# Antibody mutations at a glutaredoxin surface

The target is glutaredoxin, a small protein from a family that works with glutathione. Its binding site here spans several helices and neighboring loops, and the binder is an antibody Fv.

Target sequence: MAVMQQIQAEVDRYPLVLFMKGTPQYPMCGFSSRAVQALMAAGAVTLRTVNVLEEPEIRANLPRFSNLPTFPQLFINGELIGGCDIVMELFESGELKRIVEEATQG

Starting design: VH: QVQLVQSGAEVKKPGASVKVSCKGSGYNFERSLLHWVRQAPGQRLEWIGEIFVEKANPKYNQKFKGRVTLTVDISASTAYMELSSLRSEDTAVYYCARTTGIIPFPIWGQGTLVTVSS VL: DVVMTQSPLSLPVTPGEPASISCRSSQSFDDDTEDRVLNWYLQKPGQSPQLLIYGVSNRASGVPDRFSGSGSGTDFTLKISRVEAEDVGVYYCMQDIHFPYTFGQGTKVEIK

The two are predicted to dock like this:
């Protein structure tokens, strides 16, 4: 209950939110590492990251919130975009950069 | 077609350094993730590290910390692996490989034999 | 480091017969990691490794359907339903979830 409100607040407050294992400086999973690095390369300088290894209630409940059972998870403007496979596909096509630029425009 | 073409074989003395190049073609080199892997004679494959090309951001296997440097030259579509303070146990074939999305290493270079002998 | 252990290390086969290779990890993978944690490569004599299977069970582009992968937890299997002469070489499992990424020691498949 309270954790679902916490998750909602995270995804509503920031235009780009990545729930990941670890941090951008020290990712703890190869998939989280690929996702966060792709976002940073695409210009996501204002990316909000949540280290789910330090947030066990979020880790346990985000799958129910989003209907994605795995990590990482990228939200843009409050909506789930996808996991590592989607982020990498968008990055490699050049589309991620455009999406990040649009989400972070004033 | 997507290709990774590596520099030729090297013979080095212990204590020297080696720099292996890997040129990518047929894809957007800048928006890619490259890995380096080696295989000593009769041994398993061993991951050395990876580099996100656009930001030249490397991540290393801690086994090689302080001895390996991964770099890129985006204008030449070329990645480099430099290994310093060479030892005889560094004798191996060195491969570059790229990840496509979440698919690990569907594309490999042809390999570069580095021989370290006194 | 996650240790990947293959068995058998040597597998002589008769063409047309099935073959099976086992890979065991020293650690179980978390259930909220994508189910794409275990990969298989074939290194034919004198060649670079080539990807066969990624994410436990997905065949890479161009890989014949006689190759299949399965497994969960710490135990994973590569099967070849009908071995062909072109299938000879060394097979490696690999995990790309925990740093550093690690490979098994290899299984050499050769014709009897």
């Amino acid at each position: 209950m309270a954790v679902m409100q916490q998750i909602q607040a995270e995804v509503d407050r920031y235009p780009l939110v990545l729930f990941m294992k670890g941090t951008p400086q020290y990712p703890m999973c190869g998939f989280s590492s690929r996702a966060v690095q792709a976002l940073m390369a695409a210009g996501a300088v204002t990316l909000r990251t949540v280290n789910v290894l330090e947030e066990p209630e979020i880790r346990a409940n985000l799958p129910r919130f989003s209907n994605l059972p795995t990590f990482p998870q990228l939200f843009i403007n409050g909506e789930l975009i996808g996991g590592c496979d989607i982020v990498m596909e968008l990055f490699e096509s050049g589309e991620l950069k455009r999406i990040v630029e649009e989400a972070t425009q004033g | 077609q997507v290709q990774l073409v590596q520099s030729g074989a090297e013979v080095k003395k212990p204590g020297a350094s080696v720099k292996v190049s890997c040129k990518g073609s047929g894809y957007n080199f800048e928006r890619s993730l490259l890995h380096w892997v080696r295989q000593a004679p009769g041994q398993r494959l061993e991951w050395i590290g990876e580099i996100f090309v656009e930001k030249a951001n490397p991540k290393y296997n801690q086994k090689f910390k302080g001895r390996v440097t991964l770099t890129v030259d985006i204008s030449a579509s070329t990645a480099y692996m430099e290994l310093s303070s060479l030892r005889s146990e560094d004798t191996a074939v060195y491969y570059c490989a790229r990840t496509t999305g979440i698919i690990p290493f569907p594309i490999w270079g042809q390999g570069t034999l580095v021989t370290v002998s006194s | 480091d996650v240790v990947m252990t293959q068995s058998p290390l040597s597998l002589p086969v008769t063409p047309g017969e099935p073959a099976s290779i086992s890979c065991r990890s020293s650690q179980s993978f978390d259930d909220d990691t994508e189910d794409r944690v275990l990969n298989w490569y074939l290194q034919k004599p004198g060649q670079s490794p080539q990807l066969l299977i990624y994410g436990v069970s997905n065949r890479a582009s161009g890989v014949p359907d006689r190759f299949s992968g399965s497994g969960s937890g710490t135990d994973f299997t590569l099967k070849i339903s009908r071995v062909e002469a072109e299938d000879v070489g060394v097979y490696y499992c690999m995990q790309d979830i925990h740093f550093p990424y690690t490979f098994g020691q290899g299984t050499k498949v050769e014709i009897k």

All structures and binding changes described here are computed predictions, not measurements. Binder residues carry H: (heavy chain) or L: (light chain), and target residues have no prefix. Numbering is sequential along each chain.

At the start, the heavy chain meets helical residues including Gln37, Ala41 and Phe91. The light chain sets aspartates against Lys21, Arg34 and Arg59, and both chains touch Phe31. Each variant is built on the running best, initially the starting design.

## H:Phe52Ile and L:Tyr101Phe

True or false: would these mutations cost the binder some binding?

Result: False; predicted binding is retained, and the running best stays.

In CDR-H2, isoleucine keeps the ring's contacts with Gln37, Ala38 and Phe91, trading Met88 for Ala41, so another hydrophobic group seems acceptable. L:Phe101 rests on Gly30, which tyrosine only grazes. H:Arg31 loses its hydrogen bond to Phe91.

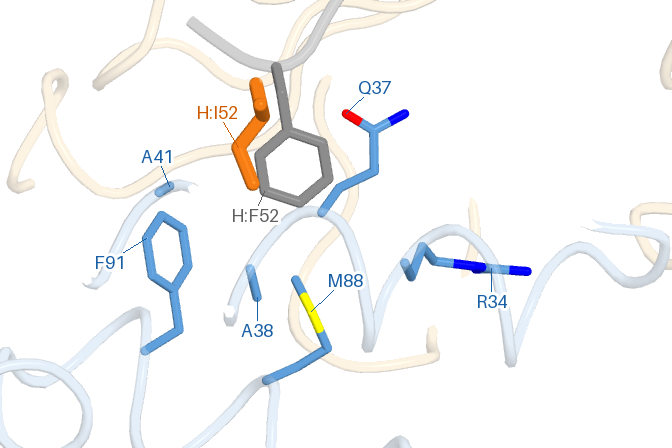
H:Phe52Ile near Gln37, Ala38 and Phe91, with the old side chain gray, the new one orange and target residues blue. Dashes in these pictures mark polar contacts in a single prediction; the text goes by what most predictions agree on, which may be fewer bonds.

## H:Phe52His and L:Ile97Tyr

Can you tell whether this pair compromises binding?

Result: Yes, predicted binding is severely compromised.

The variant cannot be placed reliably, so its contacts are unknown. Histidine brings polarity where H:Phe52 meets Met88 and Phe91, and tyrosine adds bulk where L:Ile97 meets Phe31. Either could be responsible.

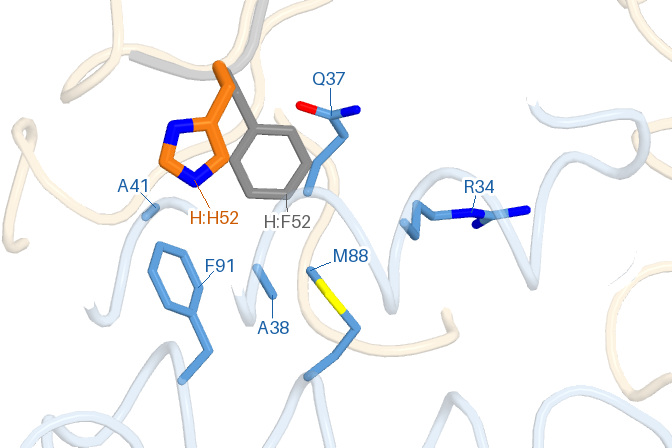
H:Phe52His laid onto the earlier design's pose, near Gln37, Met88 and Phe91.

## H:Arg31Tyr and H:Ile102Thr

Where does this variant land relative to the running best?

Result: On par in predicted binding; it is not carried forward.

In CDR-H1, tyrosine gives up arginine's hydrogen bond to the Phe91 backbone but lies against Phe91, Glu92 and Gly94. In CDR-H3, threonine, branched like isoleucine, still touches Phe31, Cys84 and Asp85. H:Glu54 gains a salt bridge with Lys97.

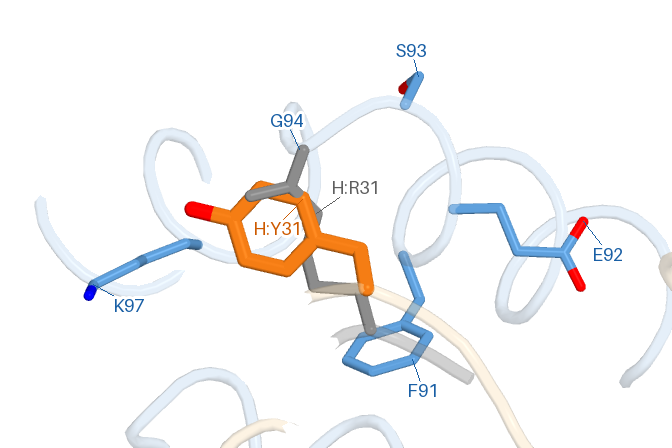
H:Arg31Tyr beside Phe91, Glu92 and Gly94.

## H:Arg31Tyr and H:Thr100Val

True or false: would this pair give up some binding?

Result: True, the predicted loss is large.

No dependable pose emerges. Since the previous variant tolerates H:Tyr31, suspicion falls on H:Thr100Val. That threonine only brushes Glu92, so target contacts do not explain the loss; its hydroxyl may help shape CDR-H3.

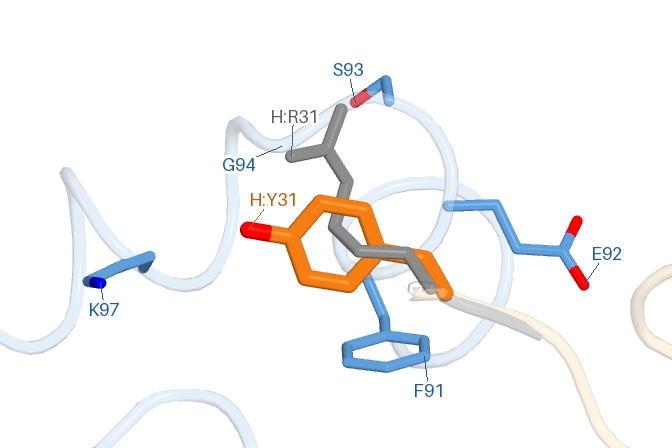
H:Arg31Tyr laid onto the earlier design's pose, beside Phe91 and Glu92.

## H:Arg31Gln and L:Phe99Leu

Do these mutations compromise binding?

Result: Yes, modelled binding is weaker.

Glutamine touches Phe91 and Glu92 without arginine's hydrogen bond. In CDR-L3, phenylalanine covers Gly30 and Ser33, whereas leucine scarcely reaches Ser33. A flat ring may suit these small residues better, though the two effects are not separated.

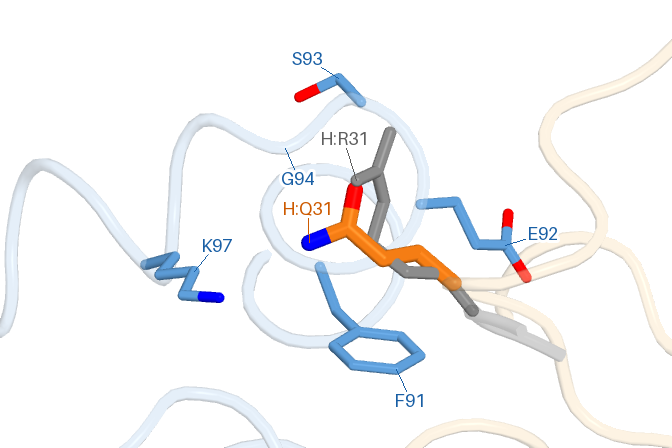
H:Arg31Gln near Phe91 and Glu92.

## L:Asp32Trp and L:Ile97Lys

Where does this pair land against the running best?

Result: Far below it in predicted binding.

The new pose is uncertain. In CDR-L1, tryptophan removes a charge that pairs with Lys21 and Arg59, while in CDR-L3, lysine puts a charge where isoleucine meets Phe31. Both are plausible mismatches.

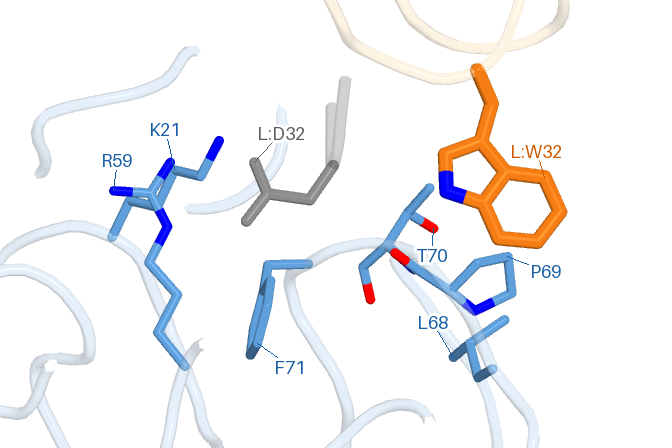
L:Asp32Trp laid onto the earlier design's pose, near Lys21, Arg59 and Phe71.

## H:Phe52Arg and L:Glu34Leu

True or false: would these mutations cost binding?

Result: True, predicted binding falls sharply.

There is no trustworthy pose to inspect. Leucine removes a negative charge near Asp85, which should ease repulsion. The likelier problem is charged arginine replacing the ring that lies against Ala38, Met88 and Phe91.

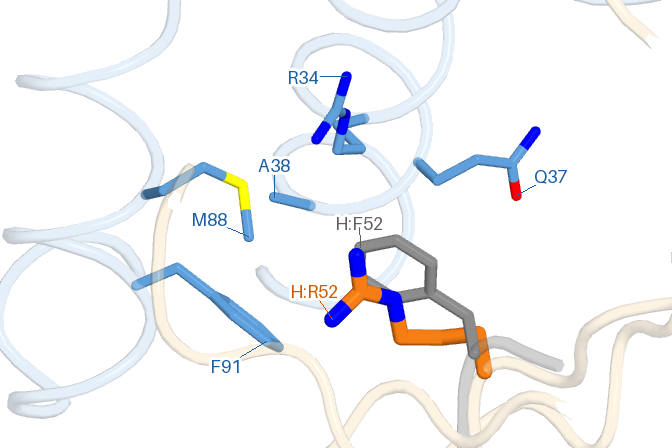
H:Phe52Arg with Ala38, Met88 and Phe91.

## H:Glu54Arg and L:Tyr101Phe

Can you tell if this variant compromises binding?

Result: Yes, computed binding is compromised.

H:Arg54 keeps the Ala41 contact and adds a hydrogen bond to its backbone, but approaches the positive Lys97. L:Phe101 makes no lasting contact. Because that mutation is tolerated alongside H:Phe52Ile, charge repulsion seems the better explanation.

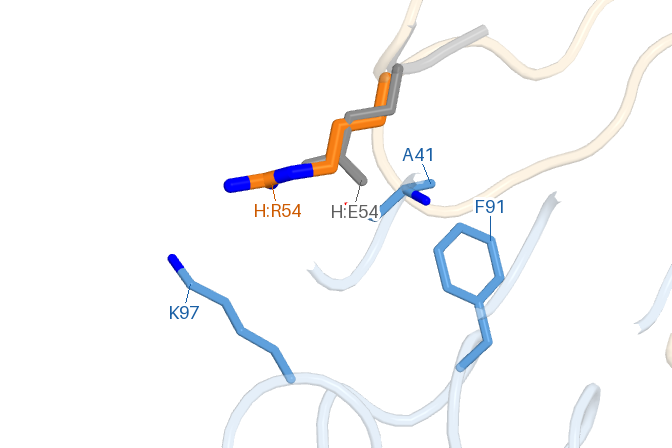
H:Glu54Arg near Ala41 and Lys97.

## H:Arg31Leu and L:Asp96Tyr

Where does this variant stand relative to the running best?

Result: Level with it in the prediction, and not kept.

Leucine touches Phe91 and Glu92 without a hydrogen bond. L:Tyr96 trades the Arg34 salt bridge for packing while keeping its backbone hydrogen bond. New links from L:Tyr101 to Arg34 and H:Glu54 to Lys97 may compensate.

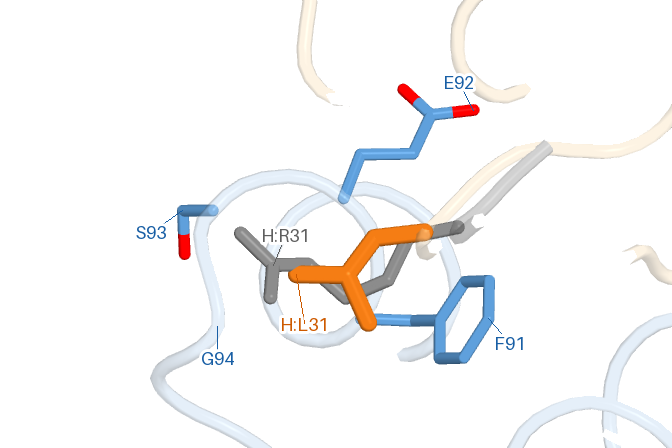
H:Arg31Leu beside Phe91 and Glu92.

## H:Glu54Ala and L:Thr33Asp

True or false: would this pair cost the binder some binding?

Result: False; it gains predicted binding and becomes the running best.

L:Asp33 replaces threonine's hydrogen bond to Lys21 with a salt bridge, giving up contact with Phe31. H:Ala54 only skims Ala41, which glutamate rests against. The hydrogen bond to the Phe71 backbone passes from L:Asp32 to L:Arg36. Another acid at this basic patch plausibly helps, but neither mutation is tested alone.

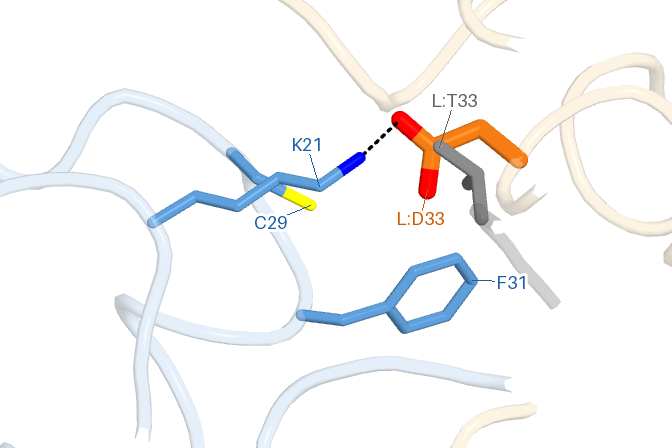
L:Thr33Asp near Lys21, Cys29 and Phe31.

## L:Arg36Phe and L:Phe99Gly

Does this pair compromise binding?

Result: Yes, the predicted drop is large.

Neither new residue holds a steady target contact. L:Arg36's packing against Phe31 and Thr70 and its hydrogen bond to Phe71 disappear, as does L:Phe99's cover of Gly30 and Ser33. L:Asp32 regains Phe71, apparently too little to compensate.

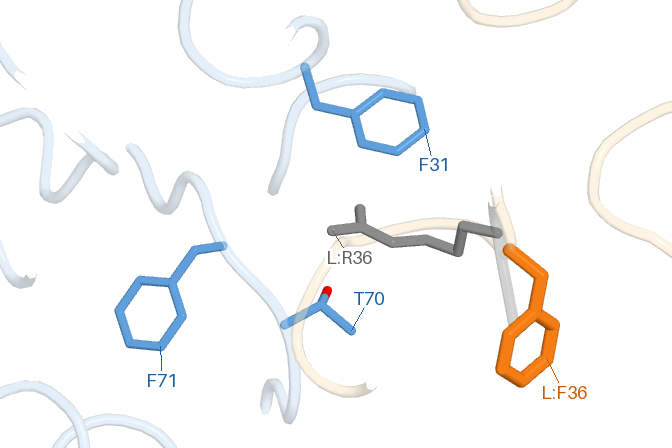
L:Arg36Phe with Phe31, Thr70 and Phe71.

## H:Arg31Lys and L:Arg36Asn

Where does this variant land relative to the running best?

Result: Below it in modelled binding.

Lysine keeps the charge but loses the Gly94 contact and the hydrogen bond H:Arg31 now makes to the Glu92 backbone. L:Asn36, probably too short, lets go of Phe31, Thr70 and Phe71. The neighboring salt bridges also rearrange.

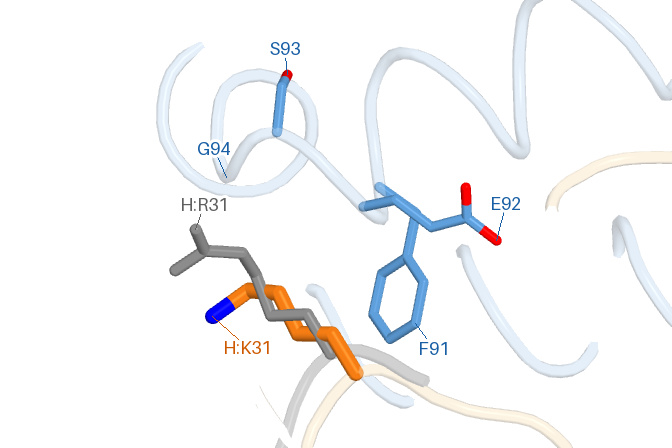
H:Arg31Lys near Phe91, Glu92 and Gly94.

## H:Arg31Tyr and H:Lys55Leu

True or false: would these mutations weaken binding?

Result: False; predicted binding improves, and both are carried forward.

Where lysine touches only Ala41, H:Leu55 also reaches Gln37 and Met40, although H:Asn57 loses its hydrogen bond to Gln37. H:Tyr31 keeps arginine's packing without its hydrogen bond. Broader hydrophobic contact from leucine is a plausible, unproven source of the gain.

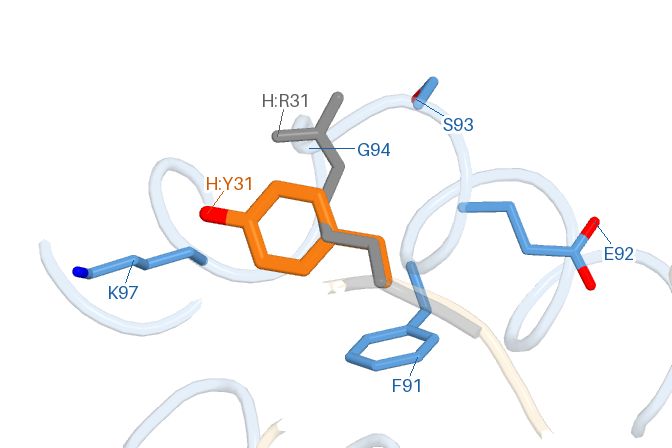
H:Arg31Tyr with Phe91, Glu92 and Gly94.

## H:Tyr31Phe and H:Ala54Gly

Can you tell whether these mutations compromise binding?

Result: No, predicted binding is intact; the running best stays.

H:Phe31 still lies against Phe91, Glu92 and Gly94, suggesting the tyrosine hydroxyl is dispensable. Glycine gives up only alanine's faint contacts with Ala41 and Phe91, while H:Leu55 slips off Gln37.

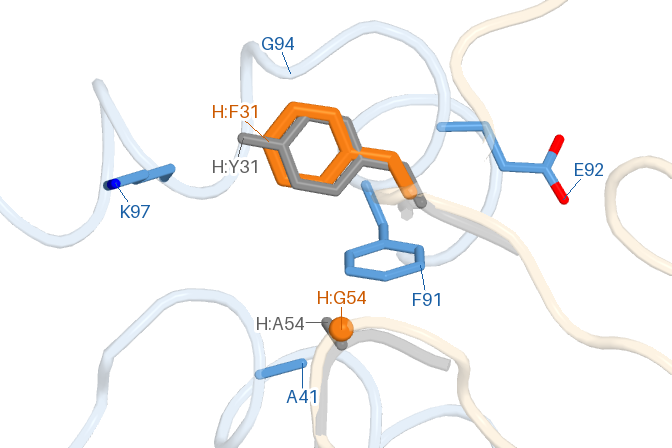
H:Tyr31Phe and H:Ala54Gly near Ala41, Phe91 and Glu92.

## H:Ile102Thr and L:Asp96Ser

Where does this pair land against the running best?

Result: On par in computed binding, and not kept.

Threonine again preserves contact with Phe31, Cys84 and Asp85. Serine loses the Arg34 salt bridge, while H:Asn57 regains its bond to Gln37. As with L:Asp96Tyr, the bridge appears replaceable.

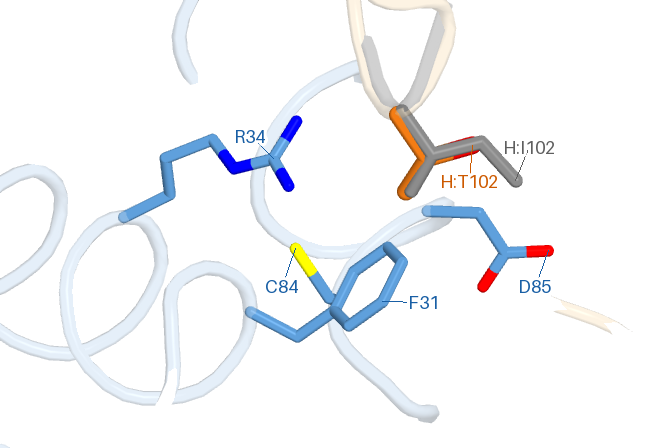
H:Ile102Thr beside Phe31, Cys84 and Asp85.

## H:Ile102Val and L:Ile97Leu

True or false: would this variant lose binding?

Result: False; predicted binding is retained, with no change of running best.

Valine reaches the same three target residues as isoleucine. L:Leu97 keeps the Phe31 contact and the backbone hydrogen bond with Gly30, and adds Cys29. Modest aliphatic swaps seem to fit around Phe31.

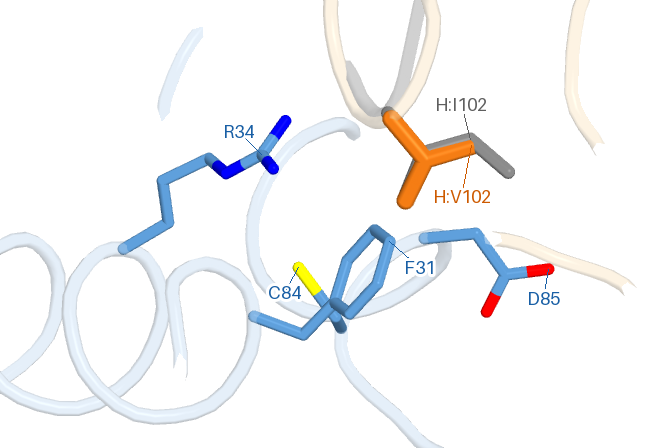
H:Ile102Val beside Phe31, Cys84 and Asp85.

## H:Tyr31Arg and L:Tyr101Gln

Do these mutations compromise binding?

Result: They don't; they strengthen predicted binding, giving a new running best.

H:Arg31 keeps the ring's contacts and adds hydrogen bonds to the Phe91 and Glu92 backbones. L:Gln101 leaves Gly30. Elsewhere, H:Asn57 bonds to Gln37, L:Asp32 touches Phe71, and H:Phe52 loses Met88. Arginine may suit carbonyls exposed at the helix end, though glutamine could contribute indirectly.

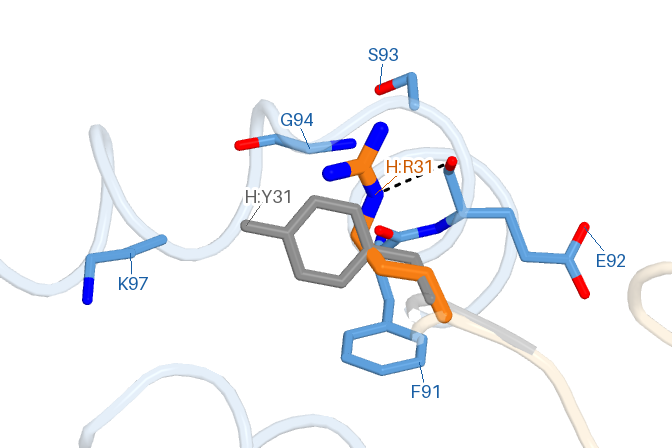
H:Tyr31Arg near Phe91, Glu92 and Gly94.

## H:Arg31Tyr and L:Ile97Val

Where does this variant land relative to the running best?

Result: Below it in predicted binding.

Tyrosine forfeits arginine's hydrogen bonds, while valine preserves the Gly30 and Phe31 contacts. The lost bonds may matter here, but H:Tyr31 also appears in variants that hold level or improve, so the smaller valine may share responsibility.

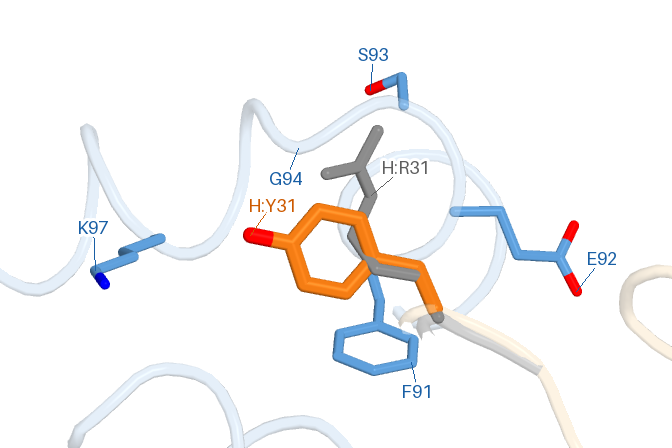
H:Arg31Tyr next to Phe91, Glu92 and Gly94.

## The overall best design

The best design carries H:Glu54Ala, H:Lys55Leu, L:Thr33Asp and L:Tyr101Gln, with H:Arg31 as at the start. Its predicted binding is far better than the starting design's, and its interface is modelled with confidence.

Final design: VH: QVQLVQSGAEVKKPGASVKVSCKGSGYNFERSLLHWVRQAPGQRLEWIGEIFVALANPKYNQKFKGRVTLTVDISASTAYMELSSLRSEDTAVYYCARTTGIIPFPIWGQGTLVTVSS VL: DVVMTQSPLSLPVTPGEPASISCRSSQSFDDDDEDRVLNWYLQKPGQSPQLLIYGVSNRASGVPDRFSGSGSGTDFTLKISRVEAEDVGVYYCMQDIHFPQTFGQGTKVEIK

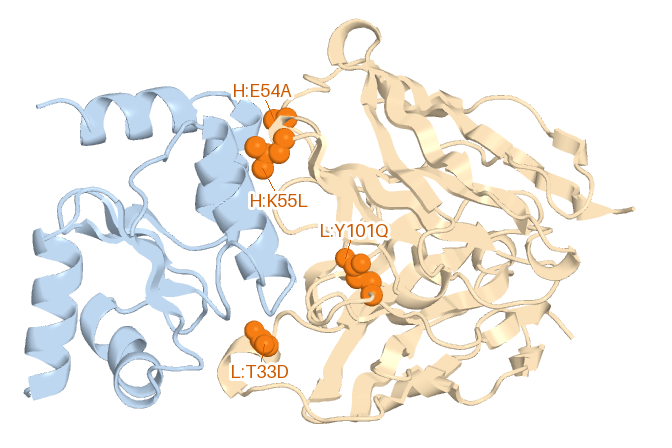
The final complex, with the target pale blue, the binder pale orange and side chains that differ from the start as orange spheres.

## What this target wants

Because the mutations come in pairs, preferences at single positions are inferences. The predictions favor acids at L:30, L:32 and L:33 facing the Lys21 and Arg59 patch, with L:Arg36 reaching the Phe71 backbone. Around Gly30 and Phe31, they favor an aromatic ring at L:99, isoleucine or leucine at L:97, and a branched side chain at H:102.

Along the helices, they favor hydrophobic residues at H:52 and H:55 and a small one at H:54. H:31 accepts several side chains, with arginine adding hydrogen bonds to the target backbone. L:96 tolerates change, and L:101 need not touch the target.

The predictions disfavor variants with arginine or histidine at H:52, positive charge at H:54, tyrosine or lysine at L:97, tryptophan at L:32 or valine at H:100, as well as those that give up L:Arg36 or L:Phe99.